How does a binder grip a surface where greasy side chains sit among acids, hydroxyls and exposed backbone? Covering the greasy parts is usually rewarded, but every polar group that loses its water needs a new partner. That is the problem posed by this site on the pole remodelling regulatory diguanylate cyclase from Methanosarcinaceae.

The target sequence, which may be one domain of the protein, is: MTERNLDLEILKLIEEHPEISDSVIADNLSVPEELVKARITSFQDTREKILIADDDPEALTSLSKVLEAENYSLAGASDGFTALEAVKSQRPDLVLLDLKLPGIDGFEVCKKLKSDPLCRHVPVMLLSSKDEPGVRIEGFETGAEDFIVKPVNPLELKTRIRMILRRNWA

The starting binder is a nanobody of 118 residues: QVQLVESGGGLVQAGGSLRLSCVVSGSISIHNRMGWYRQAPGKQRELVAAIFSGGTTGYVDSVKGRFTISKDNAKKTVYLQMNSLKPEDTADYFCNLNDMERVLGQVWGQGTQVTVSS

Modelled complex:
Amino acid sequence: MTERNLDLEILKLIEEHPEISDSVIADNLSVPEELVKARITSFQDTREKILIADDDPEALTSLSKVLEAENYSLAGASDGFTALEAVKSQRPDLVLLDLKLPGIDGFEVCKKLKSDPLCRHVPVMLLSSKDEPGVRIEGFETGAEDFIVKPVNPLELKTRIRMILRRNWA
Amino acid sequence: QVQLVESGGGLVQAGGSLRLSCVVSGSISIHNRMGWYRQAPGKQRELVAAIFSGGTTGYVDSVKGRFTISKDNAKKTVYLQMNSLKPEDTADYFCNLNDMERVLGQVWGQGTQVTVSS
């Protein structure tokens, strides 16, 4: 059972039985109660969600610290295949996408996201270890909304993310 | 706590086949990617194949058509079927989990050695 299907079945049971307990839901769907609780908690999370696609543990730790302090919900992907799937399954409001990823590189990931009607609305910010005109041009040609050079300055990151996310509010 | 245990490596002649297994113990989120990486001596570790909880798969070009990743949810086991093996496939093969709901969501197995002789 996929998480999408599990979520739909949980919502159906709640809709049909508004006072239903997590344990009764778990029994009905033959899944652990802890899993039902986790899915319900996820439905109630209203924080903006950022997917971080990077395979470097030090970068992930650094980015997580900054973004958690800003009260974002975070998801992760450590390779290009996972980054593509995670946009569909985690439904982030923004993707931070490292250019150097195992499997599929970040440029190709961005191209694939922007060519998919279901994903193309999700803004992508590219992360690069190089600040070269050719790299920036290629990044924007893939449809990325922004580009940041590593090592990432926390204030720059927070400001650029806020600018992208606030565009849809005006 | 999640643990990954690989098996099925060994010595095989070029053109031969092997099937790797990865047994998963512990609790994992429904949004996960299981995968196989490999690392040849003196080279960087590279992703080979990935399978998602919903059954979607992905392969790097160097193994497309030769390798197949699959899973058995009841046995909590992920497989890598490797056909038409070449000497350049010689490497340590590692099972890897990526929990997409966590930023630091990777878990690694200890690896299993595959040697393809000419």
């Amino acid at each position: 059972m996929t998480e999408r299907n599990l979520d739909l079945e949980i919502l159906k049971l709640i809709e049909e039985h508004p006072e239903i307990s997590d344990s009764v839901i778990a029994d009905n769907l033959s899944v652990p109660e802890e899993l039902v609780k986790a899915r319900i908690t996820s439905f109630q999370d209203t924080r903006e969600k950022i997917l971080i696609a990077d395979d470097d543990p030090e970068a992930l730790t650094s980015l997580s610290k900054v973004l958690e302090a800003e009260n974002y919900s975070l998801a992760g992907a450590s390779d290009g295949f996972t980054a593509l799937e995670a946009v569909k399954s985690q439904r982030p409001d923004l993707v931070l996408l490292d250019l150097k990823l195992p499997g599929i590189d970040g440029f190709e990931v961005c191209k694939k996201l922007k060519s998919d009607p279901l994903c193309r609305h999700v803004p992508v910010m590219l992360l690069s270890s190089k600040d070269e005109p050719g790299v920036r041009i290629e990044g924007f040609e893939t449809g990325a909304e922004d580009f940041i050079v590593k090592p990432v300055n926390p204030l720059e990151l927070k400001t650029r993310i806020r600018m992208i996310l606030r565009r849809n509010w005006a | 706590q999640v643990q990954l245990v690989e098996s099925g490596g060994g010595l095989v002649q070029a053109g031969g086949s092997l099937r790797l297994s990865c047994v998963v113990s512990g609790s994992i989120s429904i949004h996960n990617r299981m995968g196989w990486y490999r690392q040849a001596p003196g080279k960087q570790r590279e992703l080979v194949a990935a399978i998602f909880s919903g059954g979607t798969t992905g392969y790097v070009d160097s193994v497309k058509g030769r390798f197949t990743i699959s899973k058995d949810n009841a046995k909590k086991t992920v497989y890598l079927q490797m056909n038409s093996l070449k000497p350049e496939d010689t490497a340590d093969y590692f099972c890897n989990l990526n929990d997409m709901e966590r930023v630091l969501g990777q878990v690694w197995g200890q690896g299993t050695q595959v040697t393809v002789s000419s």

All structures and binding effects here are computed, and only experiments could confirm them. Residues are numbered sequentially along each chain, with no antibody numbering scheme. Each design makes one or more swaps in the template, meaning the best design so far.

Does N98Q, in the binder's CDR3 loop, damage the interface? No, it is predicted to benefit binding greatly, and this design becomes the template. Both amides hydrogen-bond to the backbone and side chain of target S78, while binder Y37 and M100 lose their packing against target P102 and E85, respectively. Glutamine's extra methylene may allow the same bonds with less strain, but the contacts alone don't explain so large a gain.

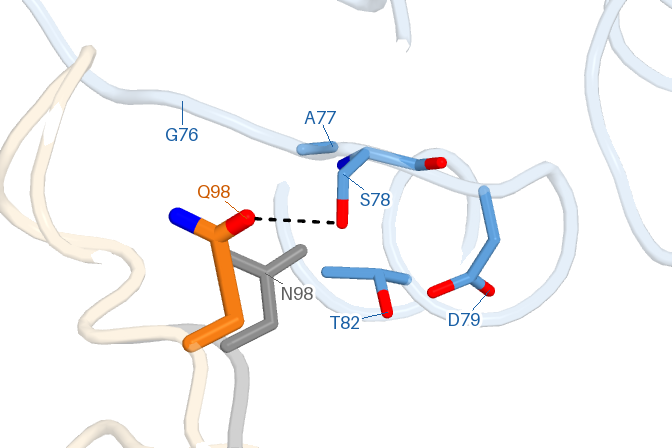
N98Q, with the old side chain in gray, the new one in orange, and target G76, A77, S78, D79 and T82 in blue. In every panel, a dashed line is a polar contact in that particular model; the description keeps to bonds found in a majority of the models.

What should we expect G54D to do to the strength of binding? The prediction is that it strengthens it, so the swap is kept. The CDR2 glycine has no stable contact with the target, and the aspartate lands near target E85. Two negative charges would ordinarily repel, which leaves the improvement unexplained by this contact.

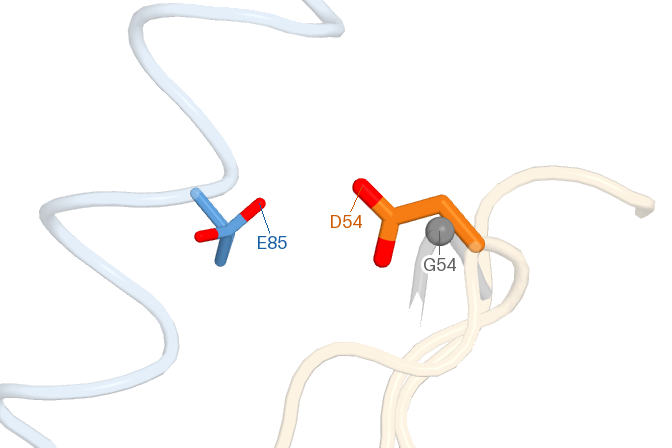
G54D beside target E85.

How do F52T, T56K and G58L together affect recognition of the target? Predicted recognition suffers badly, and the template stays. In CDR2, F52 lies against target F81, T82 and E85, and T56 against E85, but neither replacement holds a contact. The new leucine does reach target F81, while binder L47 loses that ring and binder R33 loses a hydrogen bond to target S78. Removing the broad face of F52 is a plausible cause, though the three swaps can't be separated.

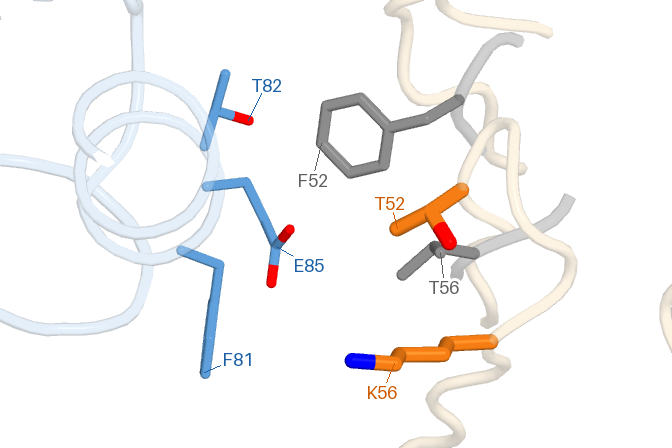
F52T and T56K with target F81, T82 and E85.

How does Q98L affect the thermodynamic favourability of binding? It goes down sharply in the model, so glutamine stays. Binder Q98 rests on target A77 and hydrogen-bonds to S78, whereas leucine, with no polar tip, leans on target T82. Binder M100 also loses its backbone bond to target G76, and binder V103 leaves target I52. New packing against target T61, A75 and G103 apparently can't compensate, which suggests that the amide helps hold CDR3 in register.

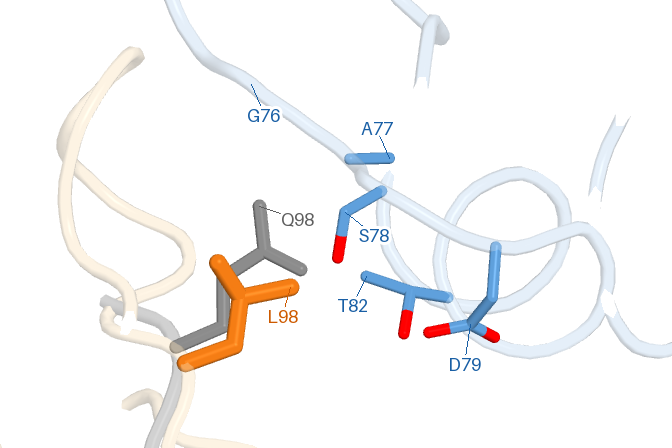
Q98L among target G76, A77, S78, D79 and T82.

Is binding lower or higher after A50M? Much lower, by prediction, and the swap is dropped. This CDR2 alanine only grazes target F81, while methionine presses against it. More hydrophobic contact sounds helpful, so the contacts give no direct explanation. Perhaps the space beside the ring is too tight to take a long side chain comfortably.

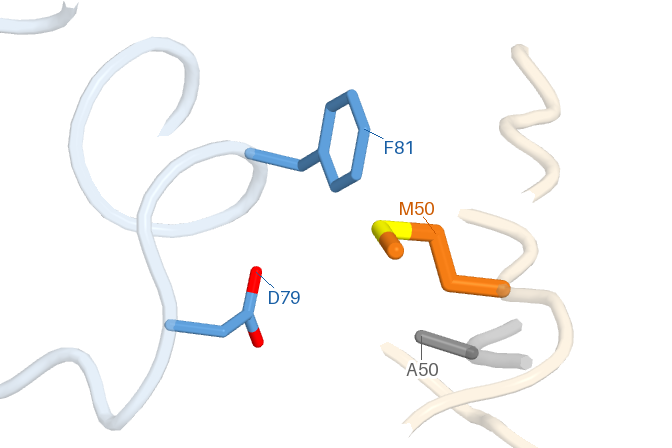
A50M next to target D79 and F81.

Tighter or looser binding after N32S, E101T and L104G? Tighter, the model says, and all three enter the template. Position 32 in CDR1 has no lasting contact either way, and position 101 in CDR3 skims target L74, A75 and Q90 before and after. Glycine at 104 gives up the leucine's packing against target L60, while binder H31 gains a hydrogen bond to target Q90. That bond, the removed charge or a freer CDR3 backbone could each help, but no single swap can take the credit.

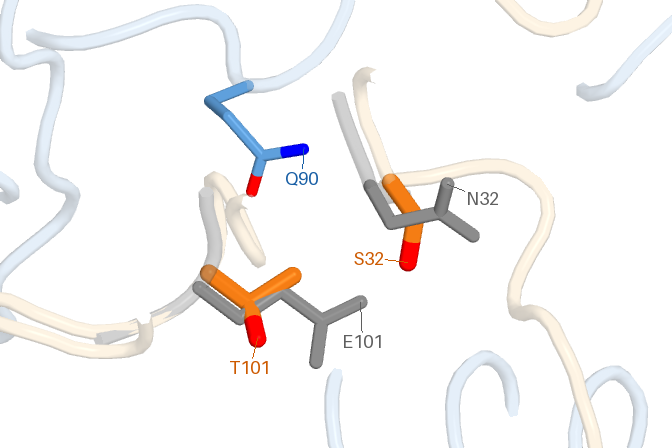
E101T and N32S, shown with target Q90.

Do R33G and T101S damage the interface? No, binding is expected to benefit, and both are carried forward. Removing the CDR1 arginine sacrifices a salt bridge to target D79 and a hydrogen bond to target T82. However, binder Q98 now bonds to D79 and rests against T82, giving up the side chain of target S78, and binder A50 settles onto target F81. Serine at 101 keeps the threonine's glancing contacts. One reading is that the glutamine takes over the arginine's partners in a closer fit, though neither swap is tested alone.

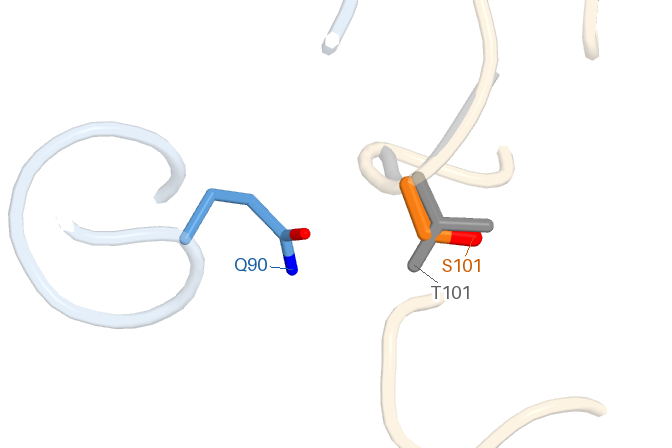
T101S near target Q90.

What would D54G, T56R and S101R do to binding strength, if anything? They are predicted to weaken it greatly, and none is kept. In the template, binder D54 sits near target E85, T56 brushes target E85 and K88, and S101 brushes target L74, A75 and Q90. The variant can't be placed reliably on the target, so its contacts are unknown. It undoes the helpful G54D and adds two bulky positive side chains, and either change might contribute.

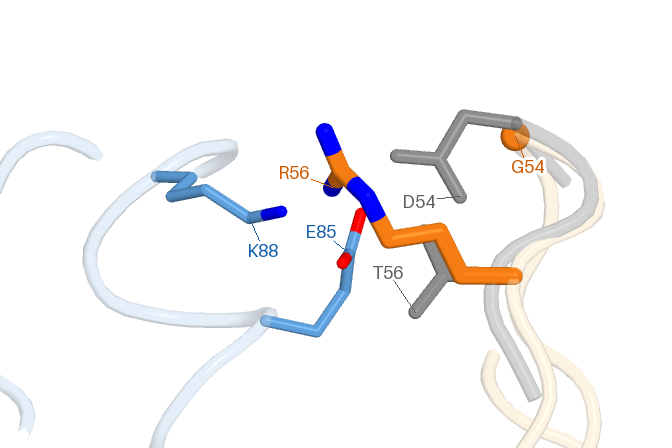
T56R and D54G laid onto the earlier design's pose, with target E85 and K88.

What is the effect of D54V, G58P and S101L on how well the binder recognises its target? Modelled recognition suffers severely, leaving the template unchanged. Again there is no trustworthy bound arrangement to inspect. Valine replaces the acid near target E85, leucine replaces a small polar residue near target Q90, and proline replaces a glycine that just reaches target F81. Proline could distort the CDR2 backbone, but that is an inference from general chemistry.

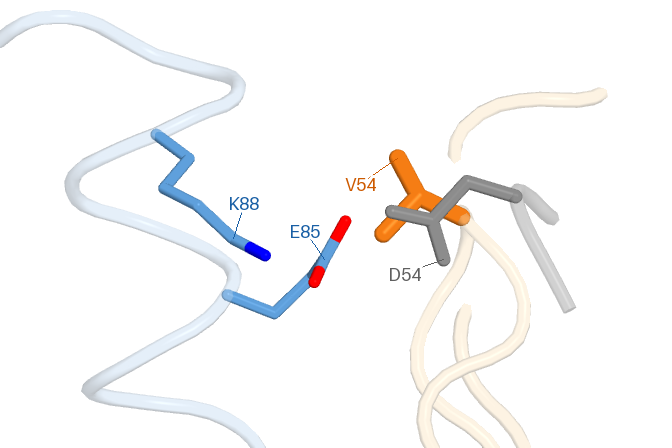
D54V overlaid on the earlier design's pose, with target E85 and K88.

Does binding become more or less thermodynamically favourable with S101Q? It is essentially unaffected in the prediction, so serine stays. Glutamine still makes only light contact with target L74 and Q90, and trades a brush with target A75 for one with target R39. This looks like an edge position with room for a longer neutral, polar side chain.

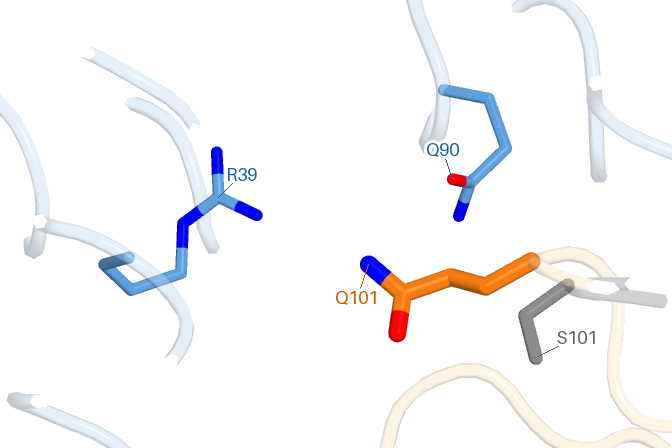
S101Q with target R39 and Q90.

Does V103H leave binding lower or higher? Far lower, as computed, and the template keeps its valine. That CDR3 side chain nestles against target I52, L60 and L74, a wholly hydrophobic cluster. With histidine, no dependable complex emerges. A larger, polar ring probably fits poorly among side chains that can offer it no hydrogen bonds.

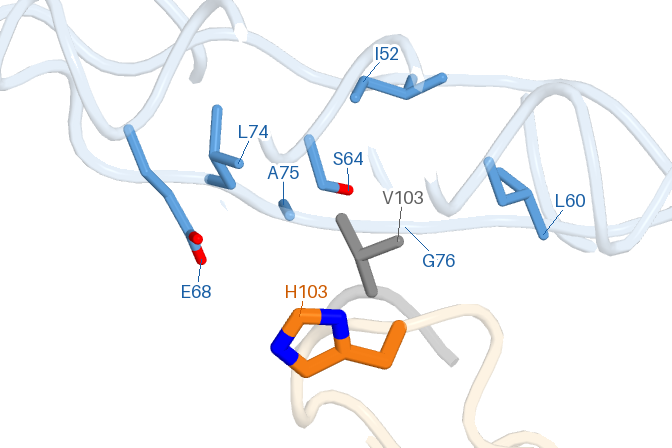
V103H laid onto the earlier design's pose, with target I52, L60, S64, E68, L74, A75 and G76.

Is the grip tighter or looser after Y59K? Neither, really, according to the model, and the swap isn't adopted. Tyrosine and lysine at this CDR2 position both make only marginal contact with target F81. Such different side chains giving similar results suggests that neither contributes much to the interface.

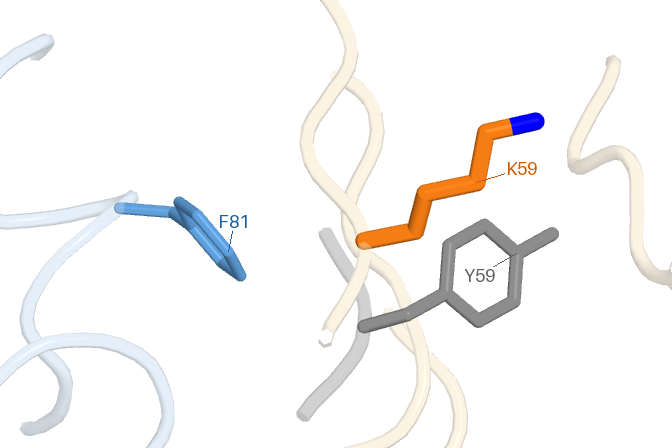
Y59K beside target F81.

Do D54E and G58R harm the interface? No, predicted binding holds at about the same level, and the template stands. Glutamate keeps a negative charge near target E85. Arginine lies against target F81, which the glycine hardly reaches, but brings its positive charge close to target K88. In the framework, binder Y37 gains a hydrogen bond to target D79 and contact with target P102, and binder V60 meets F81. The extra contacts bring no clear benefit, possibly because repulsion offsets them.

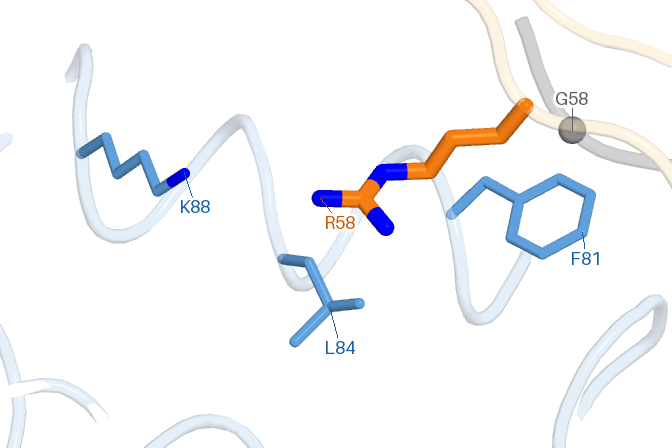
G58R with target F81, L84 and K88.

What might F52H and G58Y do to the strength of binding? They are expected to weaken it, so both are set aside. Histidine keeps the phenylalanine's packing against target F81 and E85 and adds a hydrogen bond to E85, but loses target T82. Tyrosine extends from a faint F81 contact to cover target F81, G103 and I104. Binder Y37 picks up target P102, and binder T56 gains F81 as binder L47 loses it. The site may prefer a nonpolar ring at 52, or the tyrosine may crowd out L47.

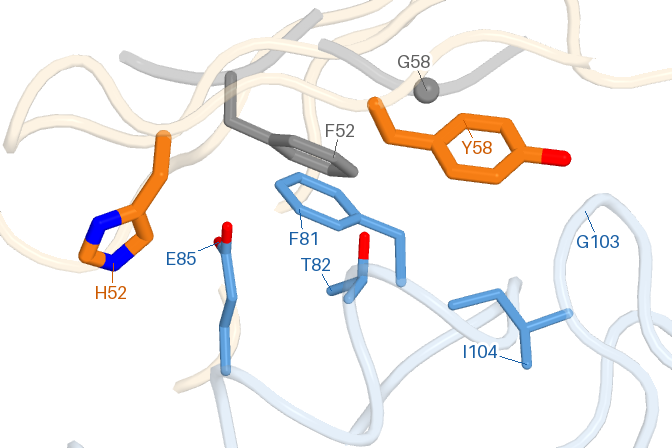
F52H and G58Y with target F81, T82, E85, G103 and I104.

How does recognition fare with Y59W, D99L and R102G? It is predicted to suffer greatly, and the swaps are discarded. In the template, binder R102 pairs backbone to backbone with target G76, which binder D99 lightly touches. The variant docks differently: G102 has no stable partner, L99 lies against target L11 and F43, and residue 59 grazes target L8 instead of F81. Glycine can still form backbone bonds, so the loss may reflect a changed CDR3 shape, though any of the three swaps could be involved.

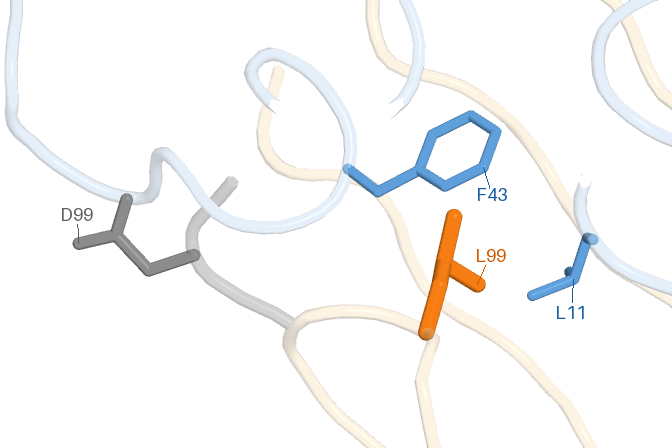
D99L with target L11 and F43, the old binder laid onto the new pose.

The best design overall is the one produced by R33G and T101S. Relative to the start it carries N32S, R33G, G54D, N98Q, E101S and L104G. It is predicted to bind far better than the starting nanobody, and its interface is modelled with confidence.

Its sequence is: QVQLVESGGGLVQAGGSLRLSCVVSGSISIHSGMGWYRQAPGKQRELVAAIFSDGTTGYVDSVKGRFTISKDNAKKTVYLQMNSLKPEDTADYFCNLQDMSRVGGQVWGQGTQVTVSS

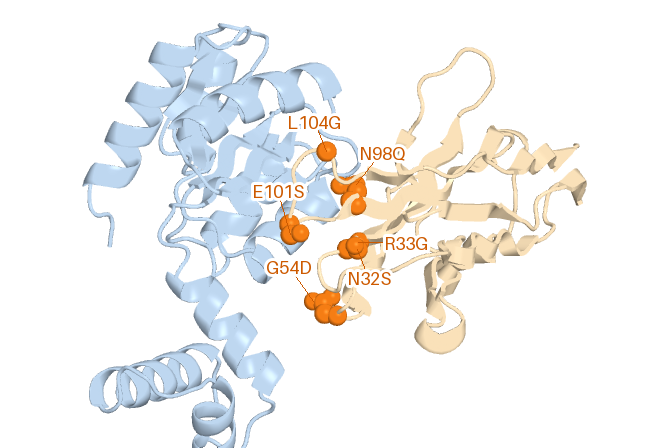
The whole final complex, with the target in pale blue, the binder in pale orange, and side chains that differ from the start as orange spheres.

So what does this target want from a binder? Along its polar stretch, the predictions favour a CDR3 that supplies well-placed hydrogen bonds. Glutamine at binder position 98 serves target D79 and the backbone of S78, and it fares much better than asparagine or leucine. The backbones of binder M100 and R102 pair with target G76, while binder Q106 and H31 bond to target S78 and Q90, respectively.

On the greasy patches, the predictions favour nonpolar side chains of matching size. That means valine at binder position 103 for target I52, L60 and L74, and binder L47, a small A50 and an aromatic F52 around target F81. Binder M100 covers target T82, E85, A86 and Q90, although no alternative is tested there. The favoured designs also have an acid at binder position 54, glycines at 33 and 104, and a neutral polar residue at 101, with the gains at those last three positions seen only in combined swaps.

The predictions argue against leucine at 98, methionine at 50 and histidine at 103. Less certainly, they argue against replacing F52, removing the acid at 54 or disturbing the CDR3 segment that meets target G76. Extra contact is no guarantee of progress on this surface, where a design can add packing and fare worse, or give up a salt bridge and fare better.